The starting design was an antibody Fv set against a largely helical surface of the phage tail assembly chaperone protein (E, or 41 or 14) from Moraxella cuniculi DSM 21768. Nothing was measured: both the structures and the effects on binding described here came from computation.

Target sequence: MSKFTRDTLLKAIAKPAKPKQVTVGDQSFYIRKISVKEQSELAKLNDGKDADVFQGVANLALVGLSDEDGNQLLTTDDLDAVLQMPVEMLFGLADQINHFNGFNKTVETAEKN

Starting design: VH: EVQLLESGGDLIQPGGSLRLSCAASGVTFNLFSMSWVRQAPGKGLEWVSIISMSGSTYYADSVKGRFTISRDNSKNTLYLQMHSLRAEDTAVYYCARNDYFGSMDVWGKGTTVTVSS VL: DIVMTQSPSFLSASVGDRVTITCRASQGIKRALAWYQQKPGKAPKLLIQAASSLQSGVPSRFSGSGSGTEFTLTISSLQPEDFATYYCQQSDKYPLTFGQGTKVEIK

Computed backbone of the complex, before any changes:
């Protein structure tokens, strides 16, 4: 077994996780794992004087939608288009992203008490 | 994996002040909004206040001007400073983490505040 | 403020029954609705978020539906451990608001 080097470690942590294909309504999407850095950026996007859950749901979709290779598909310039999605589709998509990233897990589930 | 533990509940006279703390264990504290929710004996749930990651705050009308929510991300701790306490503030106070949908997916066990002459 | 009204406030049912609780919002809240279960002496537990999304570890007999102003929590086959009070909560606008609760008793 070769030793870990700085380069081999950095290559391993830079590789995008495999995206997941999901269907919401009659449309198919790829969704992705969101990094710690991206979660921090998402928190900043959701922060505002008149914070709105609907815009927060849209921001989750913005960050979590993926191309076939696991790269982020959309940028902040696409927010208005995302906000025009049907409500059921947007919430459904955000829900899939939330579950894929494990954001809905709790201590009770992890401890199996 | 996030756990929340409230402390600071006490018996206090009307007009008094009290500070509640909520200690969070887990790396996700800094990435989510946090709420206080209270429940008076035998009553339903009442949302009290929320603070965002950057410190933006919102309050229920019943506590505006009397309660101040704050957070110290370096200590993973949420606070509720209460002033001018009234009998109707008597409740179990829960801290909770808000998810991206505004639901409260992690709750503490609560700390009891009793305001009585 | 968005007023959340649950019905019924109280319900008695037998093990195995299908139980339905409704929650009405005083204005449209899209799908920004959560359901909680609370047992005596315990903190609330999130069951469902975004109107219909089941939390990890919650039994599949629980389901949620609705959008806009009318929402439903359904327990498809009531179990003895489902004896609890259930709350809906909207998160569309501040202040966040809860319904008044529905106490479910086992006959």
């Amino acid at each position: 077994m070769s030793k870990f080097t700085r380069d081999t470690l950095l290559k391993a942590i830079a590789k995008p996780a495999k995206p997941k294909q999901v269907t919401v309504g009659d449309q198919s999407f790829y969704i992705r794992k969101i990094s710690v850095k991206e979660q921090s950026e998402l928190a900043k996007l959701n922060d505002g004087k008149d914070a709105d859950v609907f815009q927060g749901v849209a921001n989750l979709a913005l960050v979590g939608l993926s191309d076939e290779d696991g790269n982020q598909l959309l940028t902040t310039d696409d927010l208005d288009a995302v906000l025009q999605m049907p409500v059921e589709m947007l919430f459904g998509l955000a829900d899939q992203i939330n579950h894929f990233n494990g954001f809905n897990k709790t201590v009770e589930t992890a401890e199996k008490n | 994996e996030v756990q929340l533990l409230e402390s600071g509940g006490d018996l206090i006279q009307p007009g008094g002040s009290l500070r509640l703390s909520c200690a969070a264990s887990g790396v996700t504290f800094n990435l989510f909004s946090m709420s206080w929710v209270r429940q008076a004996p035998g009553k339903g749930l009442e949302w009290v206040s929320i603070i965002s990651m950057s410190g933006s705050t919102y309050y229920a009308d019943s506590v505006k001007g009397r309660f101040t929510i704050s957070r110290d991300n370096s200590k993973n701790t949420l606070y509720l400073q209460m002033h001018s306490l009234r009998a109707e503030d008597t409740a179990v106070y829960y801290c909770a983490r808000n998810d991206y949908f505004g639901s409260m997916d992690v709750w503490g066990k609560g700390t009891t505040v009793t305001v009585s002459s | 403020d968005i007023v959340m009204t649950q019905s019924p406030s109280f319900l008695s049912a037998s093990v195995g029954d299908r139980v339905t609780i409704t929650c009405r919002a005083s204005q449209g809240i899209k799908r920004a609705l959560a359901w909680y279960q609370q047992k005596p002496g315990k903190a609330p537990k999130l069951l469902i978020q975004a109107a219909s999304s089941l939390q990890s570890g919650v039994p599949s007999r629980f389901s949620g539906s609705g959008s806009g102003t009318e929402f439903t929590l359904t327990i498809s086959s009531l179990q003895p451990e489902d004896f609890a009070t259930y709350y809906c909560q909207q998160s569309d606008k501040y202040p966040l608001t809860f319904g008044q609760g529905t106490k479910v008793e086992i006959k």

Residues are numbered sequentially along each chain, not by an antibody convention. In CDR-H3, heavy Y100 lay against target L42, L60 and F103, and heavy F101 against target V57, F91, A94 and N98. Light K30 and R31 together covered target F54, V87, E88 and F91. Polar contacts bordered these patches, including hydrogen bonds from heavy S52 and S54 to target D47 and from light Q49 and S53 to target D95. Each mutant was built on and compared with the reference, the best design up to that point.

## Mutant 1: light S56->G

Light S56, in CDR-L2, only grazed target N104 and K105. Its mutation to glycine was predicted to be binding-neutral, and the reference was unchanged. The glycine brushed target N104, T106 and T109, while light R31 gained a salt bridge to target E88. The serine side chain probably contributed little at this edge of the site.

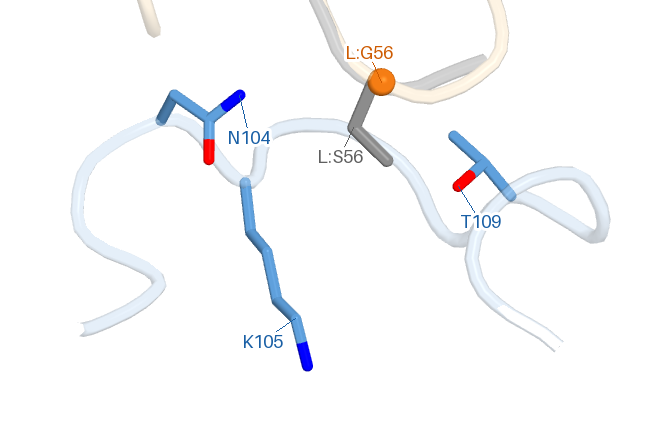
Light S56->G beside target N104, K105 and T109, with the old side chain in gray, the new one in orange and target residues in blue. Throughout, dashed lines are the polar contacts of just the one model drawn; the text goes by what most predictions agree on, which may be fewer bonds.

## Mutant 2: heavy Y100->F

Heavy Y100->F removed the hydroxyl from the ring resting on target L42, L60 and F103. The mutant showed a loss of predicted affinity and was set aside. Phenylalanine touched the same three residues, so the contacts did not explain the loss. The hydroxyl may have suited the polar surroundings of this hydrophobic patch.

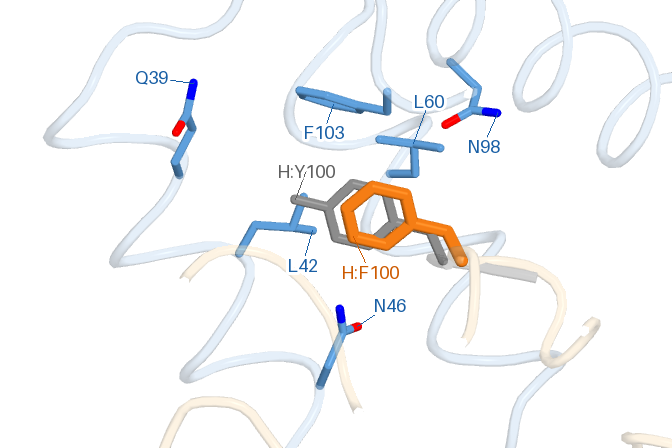
Heavy Y100->F among target Q39, L42, N46, L60, N98 and F103.

## Mutant 3: heavy Y58->K

Heavy Y58, in CDR-H2, formed a hydrogen bond to the backbone of target K49. With lysine in its place, predicted binding rose, and this mutant became the reference. The lysine made no lasting contact with the target, leaving the gain without a direct explanation. A long-range attraction to target D50 was one possibility.

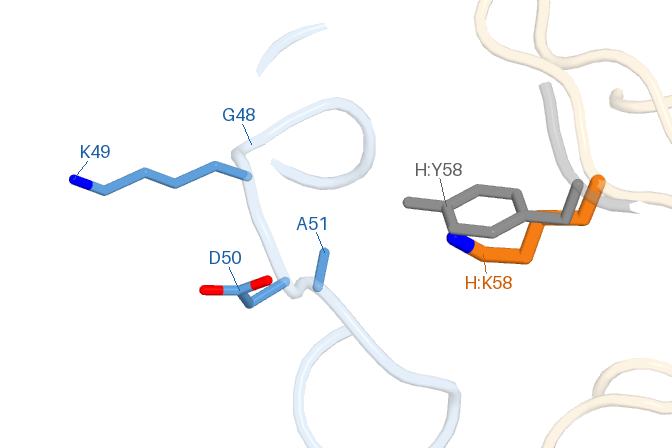
Heavy Y58->K near target G48, K49, D50 and A51.

## Mutant 4: light K30->L

In the reference, light K30 of CDR-L1 lay against target F54 and F91. Mutation to leucine was a predicted loss for binding and was not kept. Leucine retained both contacts and added target V87, and heavy Q3 met target V107, but light S67 lost a hydrogen bond to target E88. Lysine may have fitted better because it offers a hydrocarbon stem for packing and a charged tip that tolerates water.

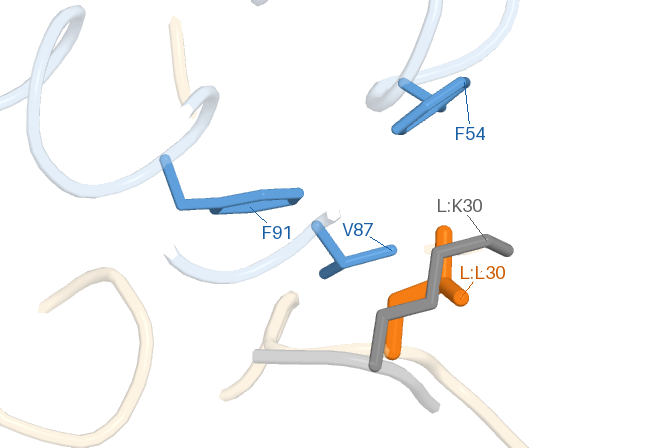
Light K30->L with target F54, V87 and F91.

## Mutant 5: heavy Y100->N

Heavy Y100->N put a small amide in place of the ring that spanned target L42, L60 and F103. Predicted affinity fell, and the reference stood. Asparagine still touched target L60 and formed a hydrogen bond to target N98, but it no longer reached the other two residues. Light Q49 also lost its bond to target D95. The new polar contact apparently could not replace what tyrosine supplied.

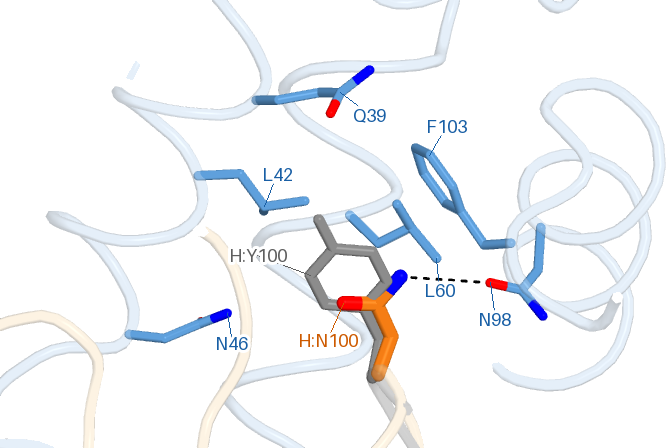
Heavy Y100->N among target Q39, L42, N46, L60, N98 and F103.

## Mutant 6: heavy S54->A, light R31->L and light L96->F

Before these three mutations, heavy S54 was hydrogen-bonded to target D47, light R31 lay across target V87, E88 and F91, and light L96 in CDR-L3 had no stable target contact. Modelled binding rose, and all three passed into the new reference.

Heavy A54 rested against target D47, light L31 kept the partners of the arginine, and light F96 reached target V53. Light S56 also met target T109, while the hydrogen bonds from light Q49 to target D95 and from light S67 to target E88 were lost. Added nonpolar packing plausibly outweighed the missing bonds, though no single mutation could be credited.

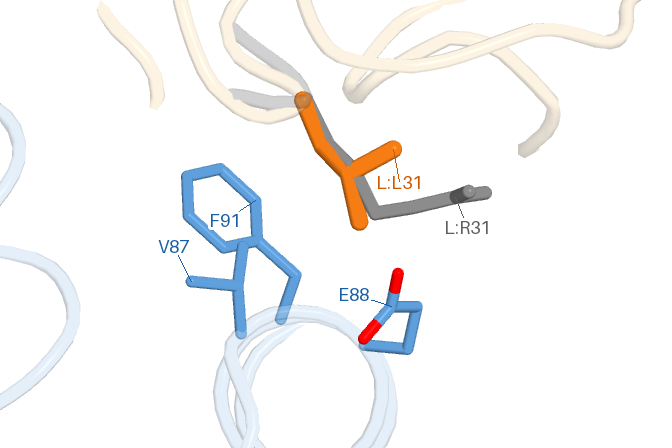
Light R31->L against target V87, E88 and F91.

## Mutant 7: heavy F101->W

Heavy F101->W enlarged the ring that sat among target V57, F91, A94, D95 and N98. The mutation was a large predicted loss for binding and was discarded. Tryptophan touched the same five residues, and the few contact changes elsewhere offered no clear cause. The bulkier indole may have fitted poorly in a space that accommodated a phenyl ring.

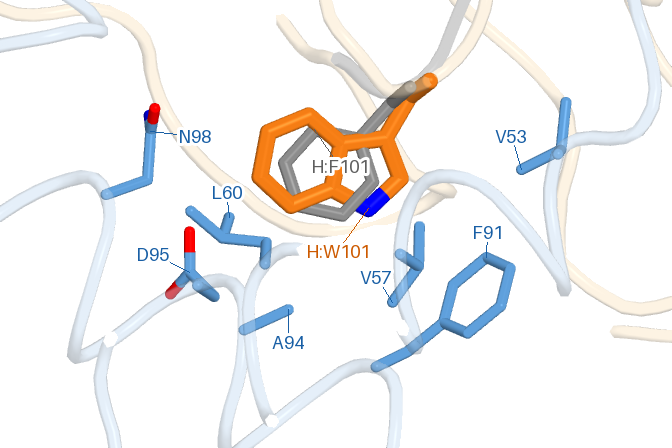
Heavy F101->W surrounded by target V53, V57, L60, F91, A94, D95 and N98.

## Mutant 8: heavy Y100->R

Heavy Y100->R replaced the aromatic ring on target L42, L60 and F103 with a flexible, charged side chain. Predicted affinity fell steeply, and the reference was retained. The mutant could not be placed reliably on the target, so its contacts were unknown. Burying a positive charge against three hydrophobic residues would probably be costly.

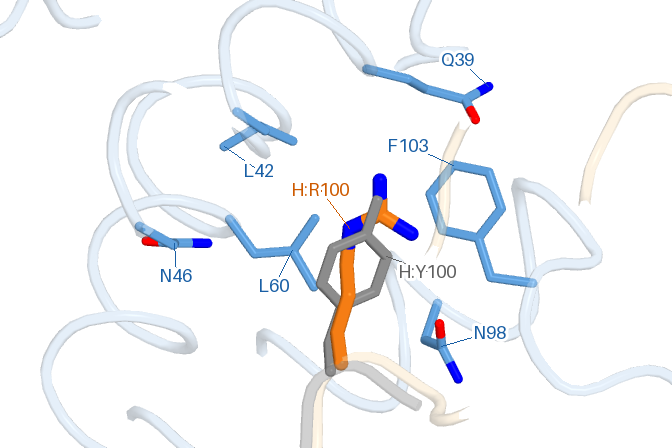
Heavy Y100->R with target Q39, L42, N46, L60, N98 and F103.

## Mutant 9: heavy S52->V, heavy F101->P and light S53->L

Heavy S52 and light S53 had formed hydrogen bonds to target D47 and D95 respectively, and heavy F101 had occupied the pocket by target V57 and F91. With the three mutations, computed binding dropped sharply, and none was kept. No dependable bound arrangement emerged. Two hydroxyls and a ring had gone at once, and proline may have distorted CDR-H3, but these effects could not be separated.

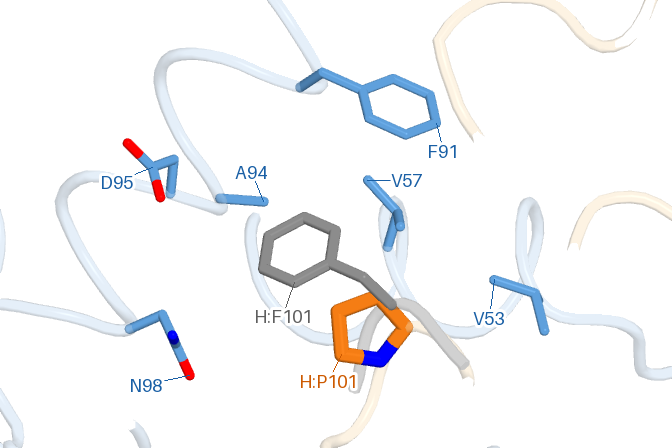
Heavy F101->P, overlaid on the pose of the reference, with target V53, V57, F91, A94, D95 and N98.

## Mutant 10: heavy A54->M

Heavy A54 rested against target D47. Mutation to methionine was binding-neutral in the prediction, so alanine stayed. The longer side chain kept that contact and extended to target K44. Extra bulk against these charged, probably exposed residues seemed to bring little benefit.

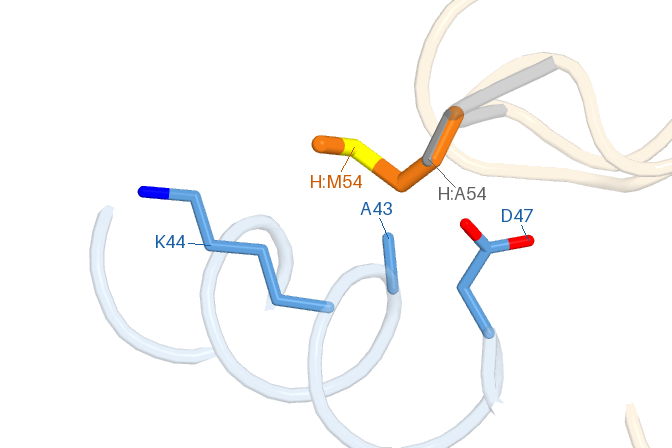
Heavy A54->M beside target A43, K44 and D47.

## Mutant 11: heavy A54->T, R97->G and F101->M

In the reference, heavy A54 touched target D47, heavy R97 skimmed target F103, and heavy F101 filled its pocket. The triple mutant suffered a large loss of predicted affinity and was dropped.

Heavy T54 touched target A43 and bonded to D47, and light Q49 regained its bond to target D95. However, heavy G97 had no persistent contact, and heavy M101 kept target F91, A94 and D95 while losing V57 and N98. An underfilled pocket or a looser CDR-H3 could each have been responsible.

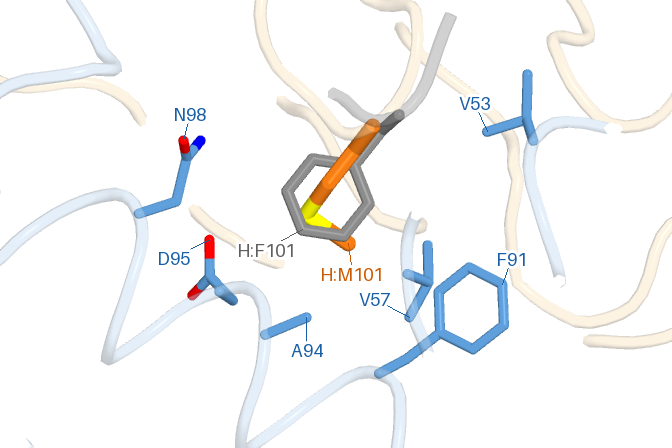
Heavy F101->M with target V53, V57, F91, A94, D95 and N98.

## Mutant 12: heavy S52->D, heavy F101->I and light L31->M

These mutations altered the serine bonded to target D47, the ring beside target V57 and F91, and the leucine on target V87, E88 and F91. Predicted binding dropped markedly, leaving the reference in place. The position of the mutant on the target was uncertain. Heavy D52 might have repelled target D47, and branched isoleucine might have matched the pocket poorly, but neither was tested alone.

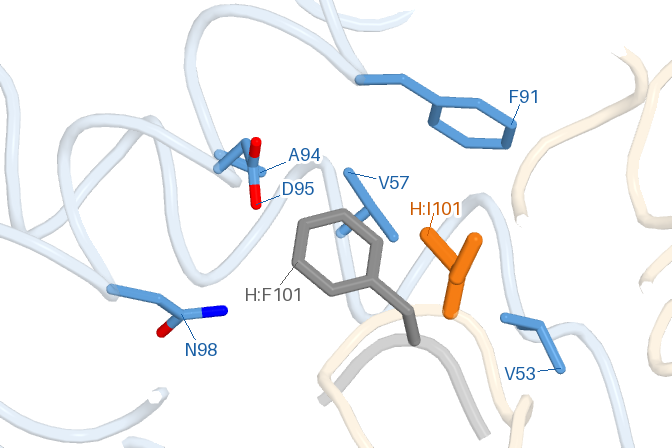
Heavy F101->I with target V53, V57, F91, A94, D95 and N98.

## Mutant 13: heavy F101->W, heavy G102->V and light S53->R

Three side chains were enlarged: heavy F101 in its pocket, heavy G102 in slight contact with target V53, and light S53, which bonded to target D95. The combination was a large predicted loss for binding and was not carried forward. It yielded no trustworthy complex. Tryptophan alone had already caused a large loss, so the effects of the other two mutations remained unclear.

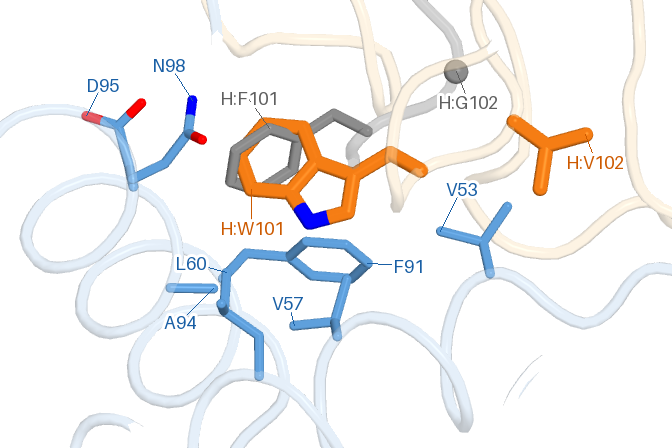
Heavy F101->W and G102->V with target V53, V57, L60, F91, A94, D95 and N98.

## Mutant 14: heavy L31->F, heavy D105->E and light S53->T

Heavy L31 in CDR-H1 had lain against target Q39, heavy D105 had just brushed target F103, and light S53 had bonded to target D95. The mutant had far lower predicted affinity, and the reference held. With no reliable placement, there were no contacts to explain the result. Each mutation preserved chemical character but added bulk, so crowding was a possible cause.

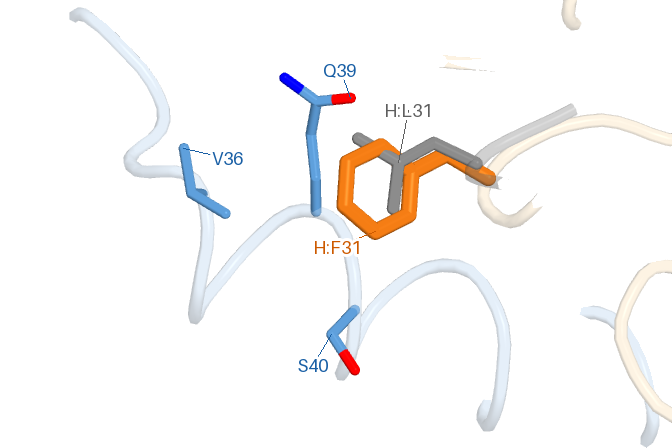
Heavy L31->F near target V36, Q39 and S40.

## Mutant 15: light A32->L

Light A32, in CDR-L1, touched only target F91. With leucine there, predicted binding rose, and the mutant became the reference. Leucine kept target F91 and also reached V53 and F54. Three other contacts were lost: light K30 with target V87, light L31 with target E88, and light S56 with target T109. The larger side chain probably filled hydrophobic space that alanine had left empty.

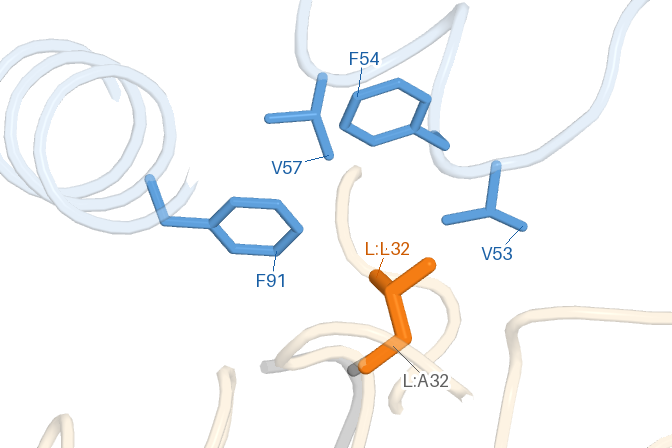
Light A32->L among target V53, F54, V57 and F91.

## Mutant 16: heavy S33->D, light L31->M and light D92->Y

Heavy S33 had no regular target contact, light L31 lay on target V87 and F91, and light D92 grazed target D52 and F54. Together the mutations were predicted to be binding-neutral, and they were not adopted.

Heavy D33 still had no steady partner, light M31 added target E88, and light Y92 settled against target F54. Heavy S56 also bonded to target D47, and light K30 reached target V87 and F91. These added contacts may have been worth little, or the mutations may have offset one another.

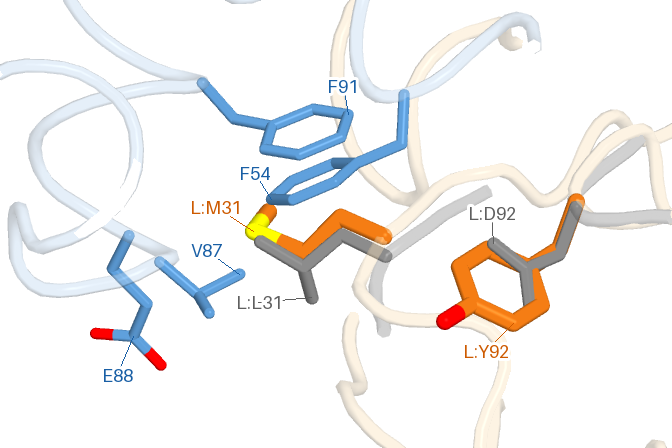
Light L31->M and D92->Y with target F54, V87, E88 and F91.

## The resulting design

Mutant 15 was the best design overall. It carried heavy S54->A and Y58->K with light R31->L, A32->L and L96->F. Its predicted binding was far better than that of the starting design, and its interface was modelled with confidence.

Final design: VH: EVQLLESGGDLIQPGGSLRLSCAASGVTFNLFSMSWVRQAPGKGLEWVSIISMAGSTKYADSVKGRFTISRDNSKNTLYLQMHSLRAEDTAVYYCARNDYFGSMDVWGKGTTVTVSS VL: DIVMTQSPSFLSASVGDRVTITCRASQGIKLLLAWYQQKPGKAPKLLIQAASSLQSGVPSRFSGSGSGTEFTLTISSLQPEDFATYYCQQSDKYPFTFGQGTKVEIK

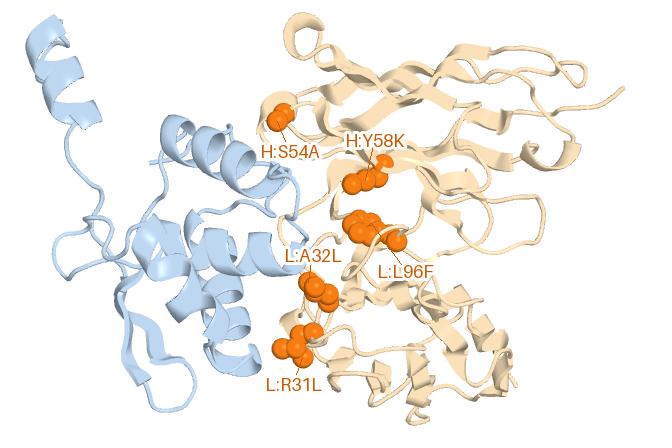
The whole final complex, with the target in pale blue, the binder in pale orange and side chains that differ from the start as orange spheres.

## What the predictions favored

The predictions favored two particular aromatic residues in CDR-H3: tyrosine at heavy 100, against target L42, L60 and F103, and phenylalanine at heavy 101, among target V57, F91, A94, D95 and N98. Phenylalanine, asparagine and arginine all did worse at heavy 100. Tryptophan did far worse at heavy 101, as did every combination that altered that position.

On the light chain, the predictions favored hydrophobic cover for target V53, F54, V87 and F91. Leucine at light 32 had the clearest support, while leucine at light 31 and phenylalanine at light 96 were supported only as part of a group. This preference did not extend to light 30, where lysine outperformed leucine.

At the polar border, the best design kept serines at heavy 52 and light 53, bonded to target D47 and D95, although neither was changed in isolation. Lysine was preferred to tyrosine at heavy 58, and there was some latitude at heavy 54 and light 56. The changes to avoid, on this computed evidence, were replacing either CDR-H3 ring, placing a charge against the target L42, L60 and F103 patch, and adding bulk merely to make more contacts.